The starting design was a 65-residue minibinder modelled against a restriction endonuclease from Phyllobacteriaceae, possibly just one domain of that enzyme. All structures and binding effects described here were calculated, not measured.

Target sequence: MCIQTLRRAAALKQNFCCWYCDFQMWERNCEEFARKHNISVGEAKRFQCTAEHLIARRDGGTDIASNIVAACLFCNRTRHRMPSALTHKRYRHRVSRAIRKKKWHPSSIHAALGGVCR

Starting binder sequence: MEGLSREEKKELLYQEALKQGISEEEAREAAEKYVKNYQERATFQGSFAEYLAIFGLVVREEAKQ

This is the structural model for those sequences.
């Protein structure tokens, strides 16, 4: 199964909510998502649905279903730009705490999108 | 489908899923998710037929485990 099929399957199982921040993600039309949620296109780009490797490729992770979740672009990029990145479980826990404090995304995004994916 | 209520949209999609041989329980879940979680939120952004194809892949993959 190719990586994009794995991403779509994971996103479907997750109701198109990010594995880490639990915010909604889009897959095709950023402008439509931005309009529907009354946010800017720039803000909406954070929520592009991406394939997230739980074990990064640089650490030997592969493109299999058990290693692929759907994560928004912001969470995916932020995790993998850290020196000595946190394990996916520790990262998810850290993001969850920041989300509860409304500190993970800009406040405008928390106001517009927070709390919908439950 | 334009001008239809949320419930009318879900019913049409439910019937479409039944025509494709999906169980009543799965068809109701699929129609509900497509309207409330995907169409109204602009997330999946594909057709219901595309949604059902991916849904079938998920079901088959889970059954193999």
């Amino acid at each position: 199964m190719c990586i994009q099929t794995l991403r779509r399957a994971a996103a479907l199982k997750q109701n198109f909510c990010c594995w880490y921040c639990d915010f909604q993600m889009w897959e095709r039309n950023c402008e439509e998502f931005a309009r529907k949620h009354n946010i800017s296109v720039g803000e909406a780009k954070r929520f592009q649905c991406t394939a997230e490797h739980l074990i990064a490729r640089r650490d030997g992770g592969t493109d299999i279903a058990s290693n692929i979740v759907a994560a928004c672009l912001f969470c995916n990029r932020t995790r993998h730009r850290m020196p000595s990145a946190l394990t996916h479980k520790r990262y998810r826990h850290r993001v969850s705490r920041a989300i509860r404090k409304k500190k993970w995304h800009p406040s405008s995004i928390h106001a517009a999108l927070g709390g919908v994916c439950r | 489908m334009e001008g239809l209520s949320r419930e009318e949209k879900k019913e049409l999609l439910y019937q479409e899923a039944l025509k494709q041989g999906i169980s009543e329980e799965e068809a109701r879940e699929a129609a509900e998710k497509y309207v409330k979680n995907y169409q109204e939120r602009a997330t999946f952004q594909g057709s219901f037929a595309e949604y059902l194809a991916i849904f079938g892949l998920v079901v088959r993959e889970e059954a193999k485990q």

The binder sat on the target through its second and third helices and the loop between them. From helix 2, Lys33 and Tyr38 reached the target around Leu12, Asn15 and Phe16. The loop, Arg41 to Gln45, lay across target Phe16, the stretch from Gln24 to Asn29, and the helix carrying Glu32, Lys36 and His37. In helix 3, Glu50 formed a salt bridge with target Arg28, while Tyr51, Ile54 and Val58 lined the target helix spanning Arg8 to Lys13. This design was the first template, the best design so far, from which each mutant was made and against which it was compared.

## F44H

F44H was computed to be strongly unfavorable. Binder Phe44, in the loop, had rested against target Arg8 and Phe16, whereas the mutant could not be placed reliably. The smaller, more polar histidine probably made a poor partner for the target's phenyl ring.

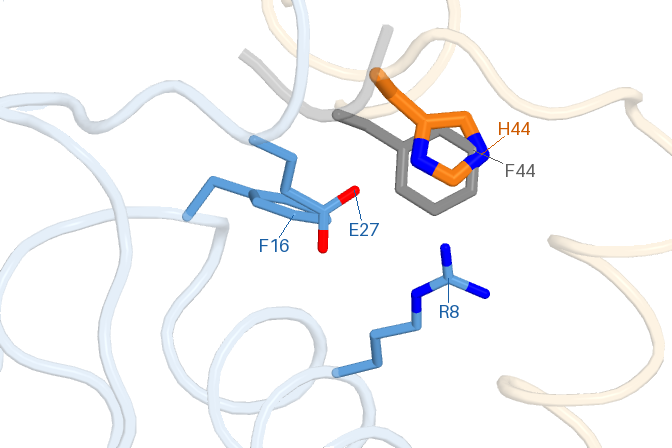
F44H beside target Arg8, Phe16 and Glu27, with the old side chain gray, the new one orange and target residues blue. Throughout, dashed lines are the polar contacts of just the one model drawn; some don't hold up in repeat predictions, and the text doesn't count them.

## E40Q

With E40Q, predicted affinity decreased sharply. Binder Glu40, in helix 2, had only grazed target Lys36, yet replacing its acid with an amide left no dependable binding mode. Lost charge attraction may have contributed, but so slight a contact does not explain the result.

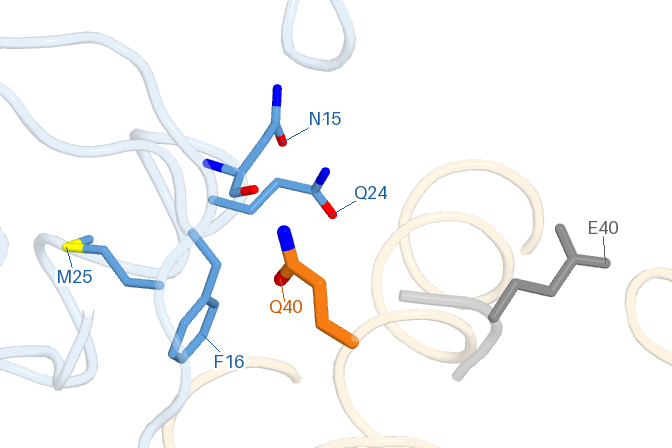
E40Q laid onto the template's pose, with target Asn15, Phe16, Gln24 and Met25.

## Y51R

The Y51R mutant was predicted to bind far worse. Binder Tyr51 had lain against target Leu12, and with arginine the placement became uncertain. A flexible, charged side chain likely could not replace a broad ring on this nonpolar surface.

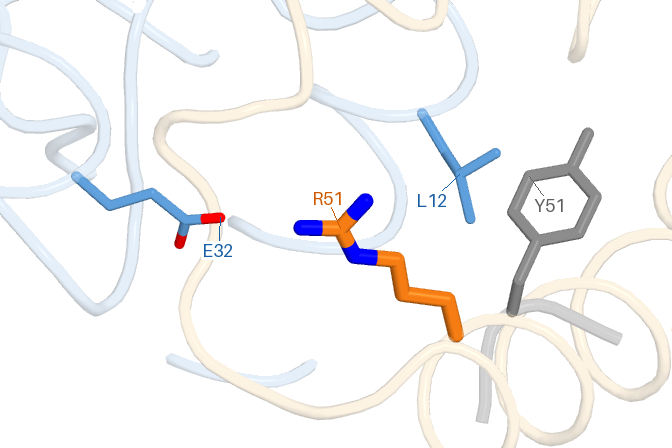
Y51R superimposed on the template's pose, with target Leu12 and Glu32.

## E50V

Predicted affinity was much lower for E50V. Valine could not form the salt bridge from binder Glu50 to target Arg28, but no trustworthy pose emerged to show whether that loss was the cause.

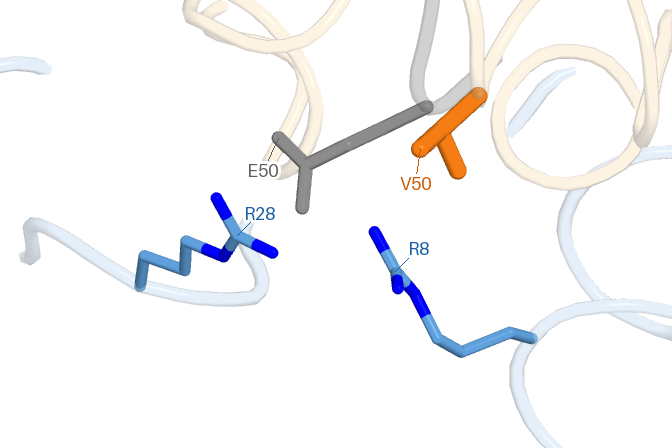
E50V overlaid on the template's pose, with target Arg8 and Arg28.

## R41Q

R41Q was predicted to be beneficial and became the template. Binder Arg41 had touched target Gln24 and Val116, with its backbone hydrogen-bonded to target His37. Glutamine kept that bond and the Gln24 contact, and leaned on His37 instead of Val116. Removing a long, positive side chain near target Lys36 may have eased the loop's fit.

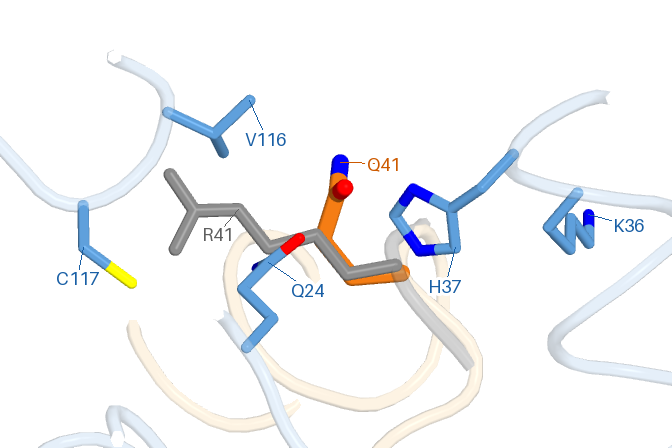
R41Q among target Gln24, Lys36, His37, Val116 and Cys117.

## G56A

Predicted affinity increased with G56A, which was carried forward. Neither glycine nor alanine at this helix 3 position made lasting contact with the target. Elsewhere, binder Tyr34 and Asn37 settled against target Leu12 and Asn15, respectively. Binder Gln41 lost its Gln24 contact and His37 bond, and binder Ala42 left target Glu32. Alanine favors helices more than glycine does, so a steadier helix is a plausible explanation.

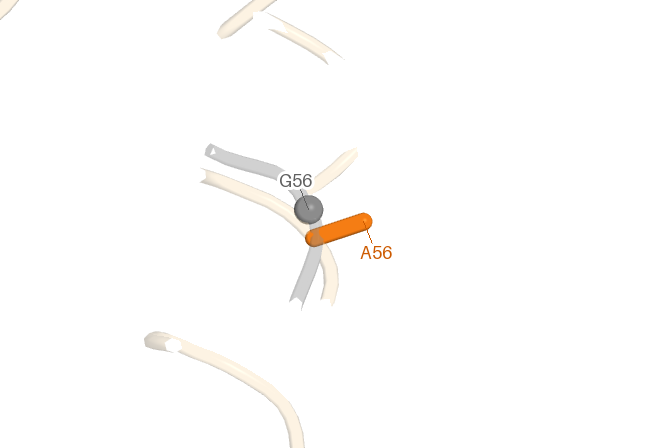
G56A, with no target residue near enough to be drawn.

## Y51A

Y51A was predicted to be highly deleterious. Cutting binder Tyr51 back to a methyl group removed the ring that had covered target Leu12, and no convincing complex remained. This suggested that the site needed bulk, beyond simply being uncharged.

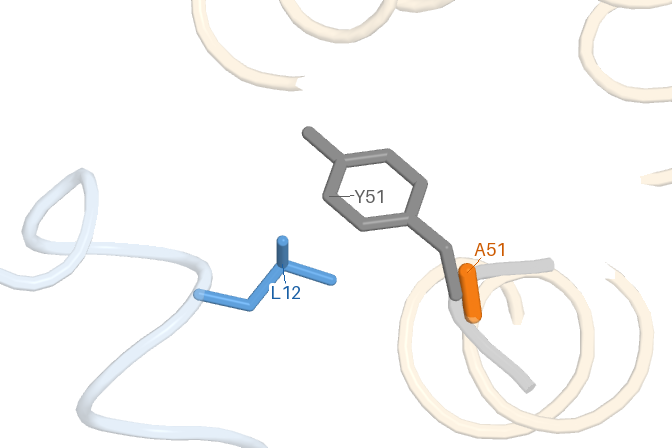
Y51A next to target Leu12.

## Y51V

Y51V also lowered predicted affinity greatly, again without a reliable pose. Valine is hydrophobic, but was probably too short to stand in for binder Tyr51 against target Leu12. Together, the changes here pointed to a need for a large ring.

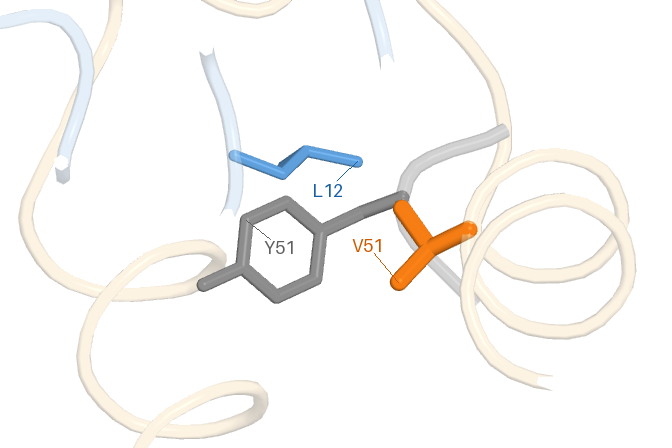
Y51V next to target Leu12.

## A42T

The A42T change was computed to be favorable and joined the template. Binder residue 42 hydrogen-bonded to target Lys36 through its backbone both before and after, while neighboring Thr43 gained a contact with target Phe33. The branched threonine may have helped shape the loop, since it added no contact of its own.

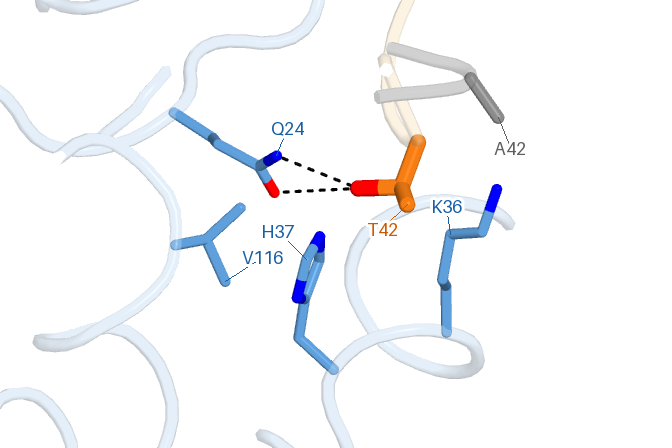
A42T with target Gln24, Lys36, His37 and Val116.

## Q45R

Predicted affinity fell steeply with Q45R. Binder Gln45 had hydrogen-bonded to the backbone of target Glu27, Arg28 and Asn29, and arginine traded this for a salt bridge with target Glu32. Binder Thr42 lost its Lys36 bond, and Thr43 shifted from target Gln24 and Phe33 to Phe16. Binder Tyr34 and Ile54 picked up target Lys13 and Ala9, respectively. The gains apparently could not replace an amide fitted to the target's backbone.

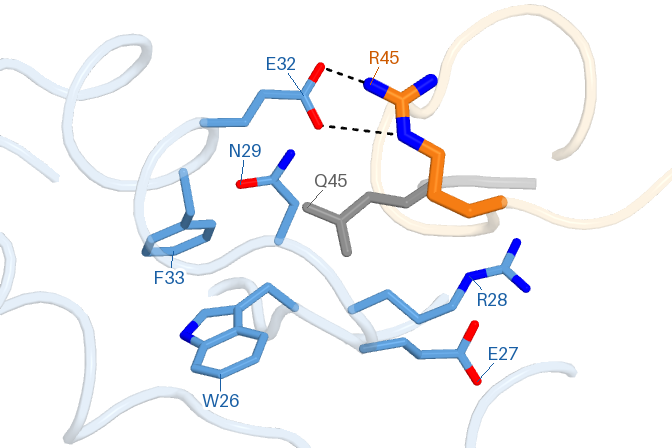
Q45R with target Trp26, Glu27, Arg28, Asn29, Glu32 and Phe33.

## Q41F

Q41F was predicted to be neutral, so glutamine stayed. In this template, binder Gln41 hydrogen-bonded to target Gln24 and to both the side chain and backbone of Asn15. Phenylalanine merely rested on Asn15, suggesting that those bonds contributed little net benefit.

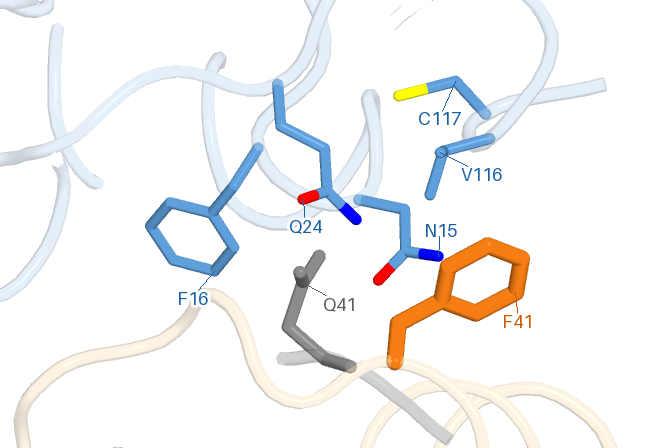
Q41F amid target Asn15, Phe16, Gln24, Val116 and Cys117.

## I54T

The I54T mutant had a far lower predicted affinity. Like binder Ile54, threonine touched target Arg8 and Leu12, and it also reached Ala9. Binder Phe44, Glu61 and Glu62 gained contacts, the last a salt bridge with target Lys13. However, the binder's loop lost its bonds to target Lys36 and the Glu27 backbone, along with its Phe33 contact. A smaller, polar side chain probably suited this nonpolar patch poorly and shifted the binder.

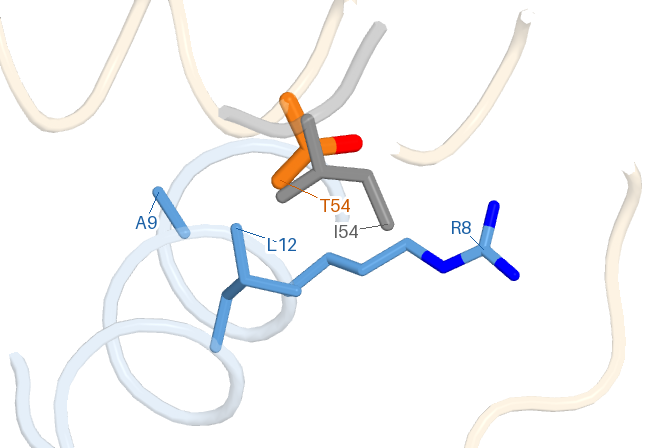
I54T against target Arg8, Ala9 and Leu12.

## F44Y

F44Y was predicted to bind better and became the template. Binder Tyr44 lay against target Phe16 as phenylalanine had, and binder Gln41 now touched Phe16 too. Unlike histidine, tyrosine preserved the six-membered ring, which may be what this site needed. The contacts showed no specific role for the hydroxyl.

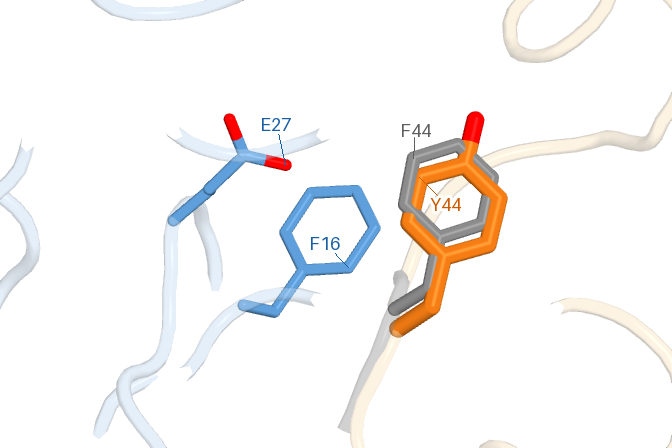
F44Y beside target Phe16 and Glu27.

## Q45R with Tyr44

On the updated template, Q45R was again computed to be very unfavorable. Arginine lay against target Glu32 and formed a salt bridge with it, giving up glutamine's bonds to the target backbone from Glu27 to Asn29. Binder Ile54 and Glu61 gained target Ala9 and Ala65, respectively. The repeat strengthened the inference that the backbone bonds mattered more.

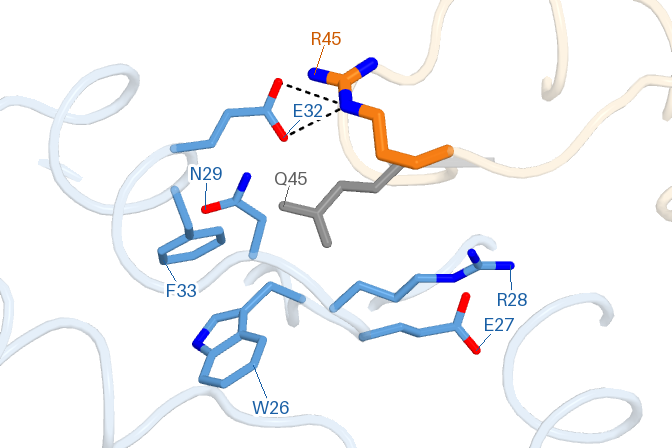
Q45R in the Tyr44 template, with target Trp26, Glu27, Arg28, Asn29, Glu32 and Phe33.

## F55W

Predicted affinity was essentially unchanged by F55W, which was not kept. Binder Phe55, in helix 3, had only brushed target Leu12, and the larger tryptophan made firmer contact. Other binder residues already covered that leucine, perhaps leaving little to gain.

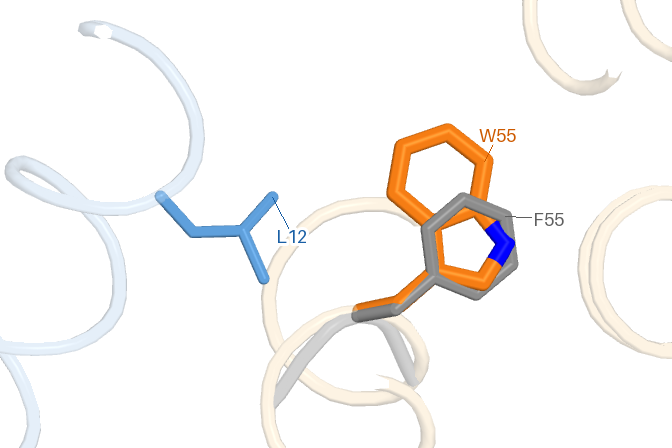
F55W near target Leu12.

## Q41G

The Q41G mutant was predicted to bind about as well as the template and was not adopted. Glycine gave up the hydrogen bonds from binder Gln41 to target Asn15, as well as its Phe16 contact. The earlier benefit of R41Q may therefore have come mainly from removing arginine.

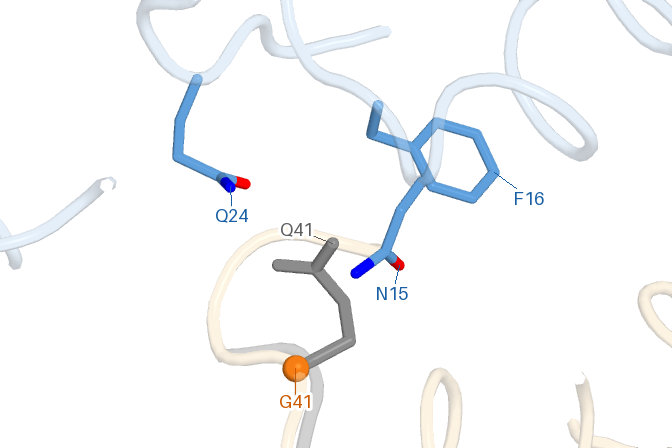
Q41G with target Asn15, Phe16 and Gln24.

## E50I

E50I was computed to be neutral, leaving the template as it was. Isoleucine lost the salt bridge from binder Glu50 to target Arg28 and only skimmed target Arg8. The bridge thus seemed dispensable here. Valine had been tried on an earlier template, and the contacts do not explain why such similar side chains fared so differently.

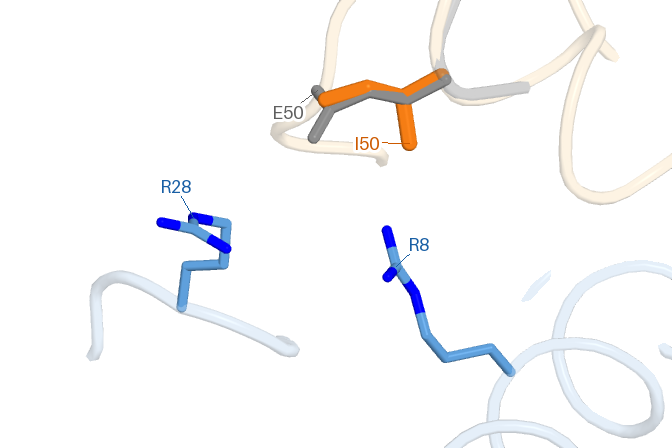
E50I with target Arg8 and Arg28.

## E50P

Predicted affinity dropped heavily with E50P. Proline lost the bridge to target Arg28 and made no stable contact. Binder Gln45 gained a hydrogen bond to target Glu32, while binder Gln41 lost its bond to the Asn15 backbone. Since isoleucine was tolerated, distortion of helix 3 by proline is a likelier cause than the missing charge.

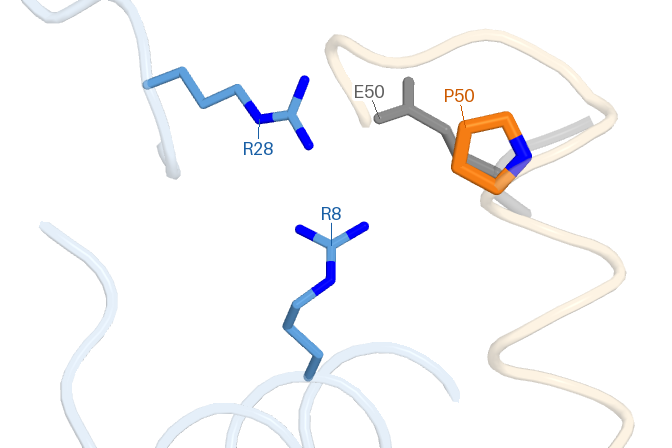
E50P with target Arg8 and Arg28.

## Final design and target preferences

The best design was R41Q+A42T+F44Y+G56A. It was predicted to bind far better than the starting design, with a confidently modelled interface.

Final binder sequence: MEGLSREEKKELLYQEALKQGISEEEAREAAEKYVKNYQEQTTYQGSFAEYLAIFALVVREEAKQ

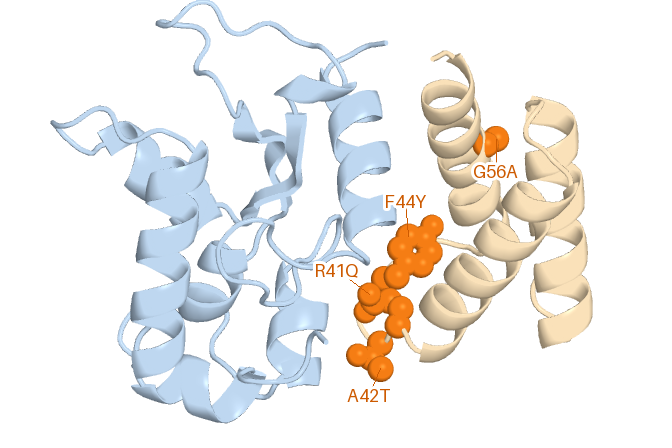
The final complex, with the target pale blue, the binder pale orange and the side chains that differ from the start as orange spheres.

The predictions favored a binder that covers the target's nonpolar patch at Leu12 and Phe16 while hydrogen-bonding to the backbone from Glu27 to Asn29. On the binder, that meant a large aromatic at 51 and a bulky hydrophobe such as isoleucine at 54 for Leu12, tyrosine ahead of phenylalanine at 44 for Phe16, and glutamine at 45 for the backbone bonds. Threonine at 42 and alanine at 56 were also favored, probably through loop shape and helix stability. Position 41 accepted glutamine, phenylalanine or glycine, and 55 accepted phenylalanine or tryptophan.

The predictions argued against small or charged residues at binder position 51, histidine at 44, threonine at 54, and arginine at 41 or especially 45, despite its salt bridge there. Glutamate or isoleucine served at 50, but proline did not, nor did valine on the starting design. Glutamate was also preferred to glutamine at 40, for reasons the contacts left unclear.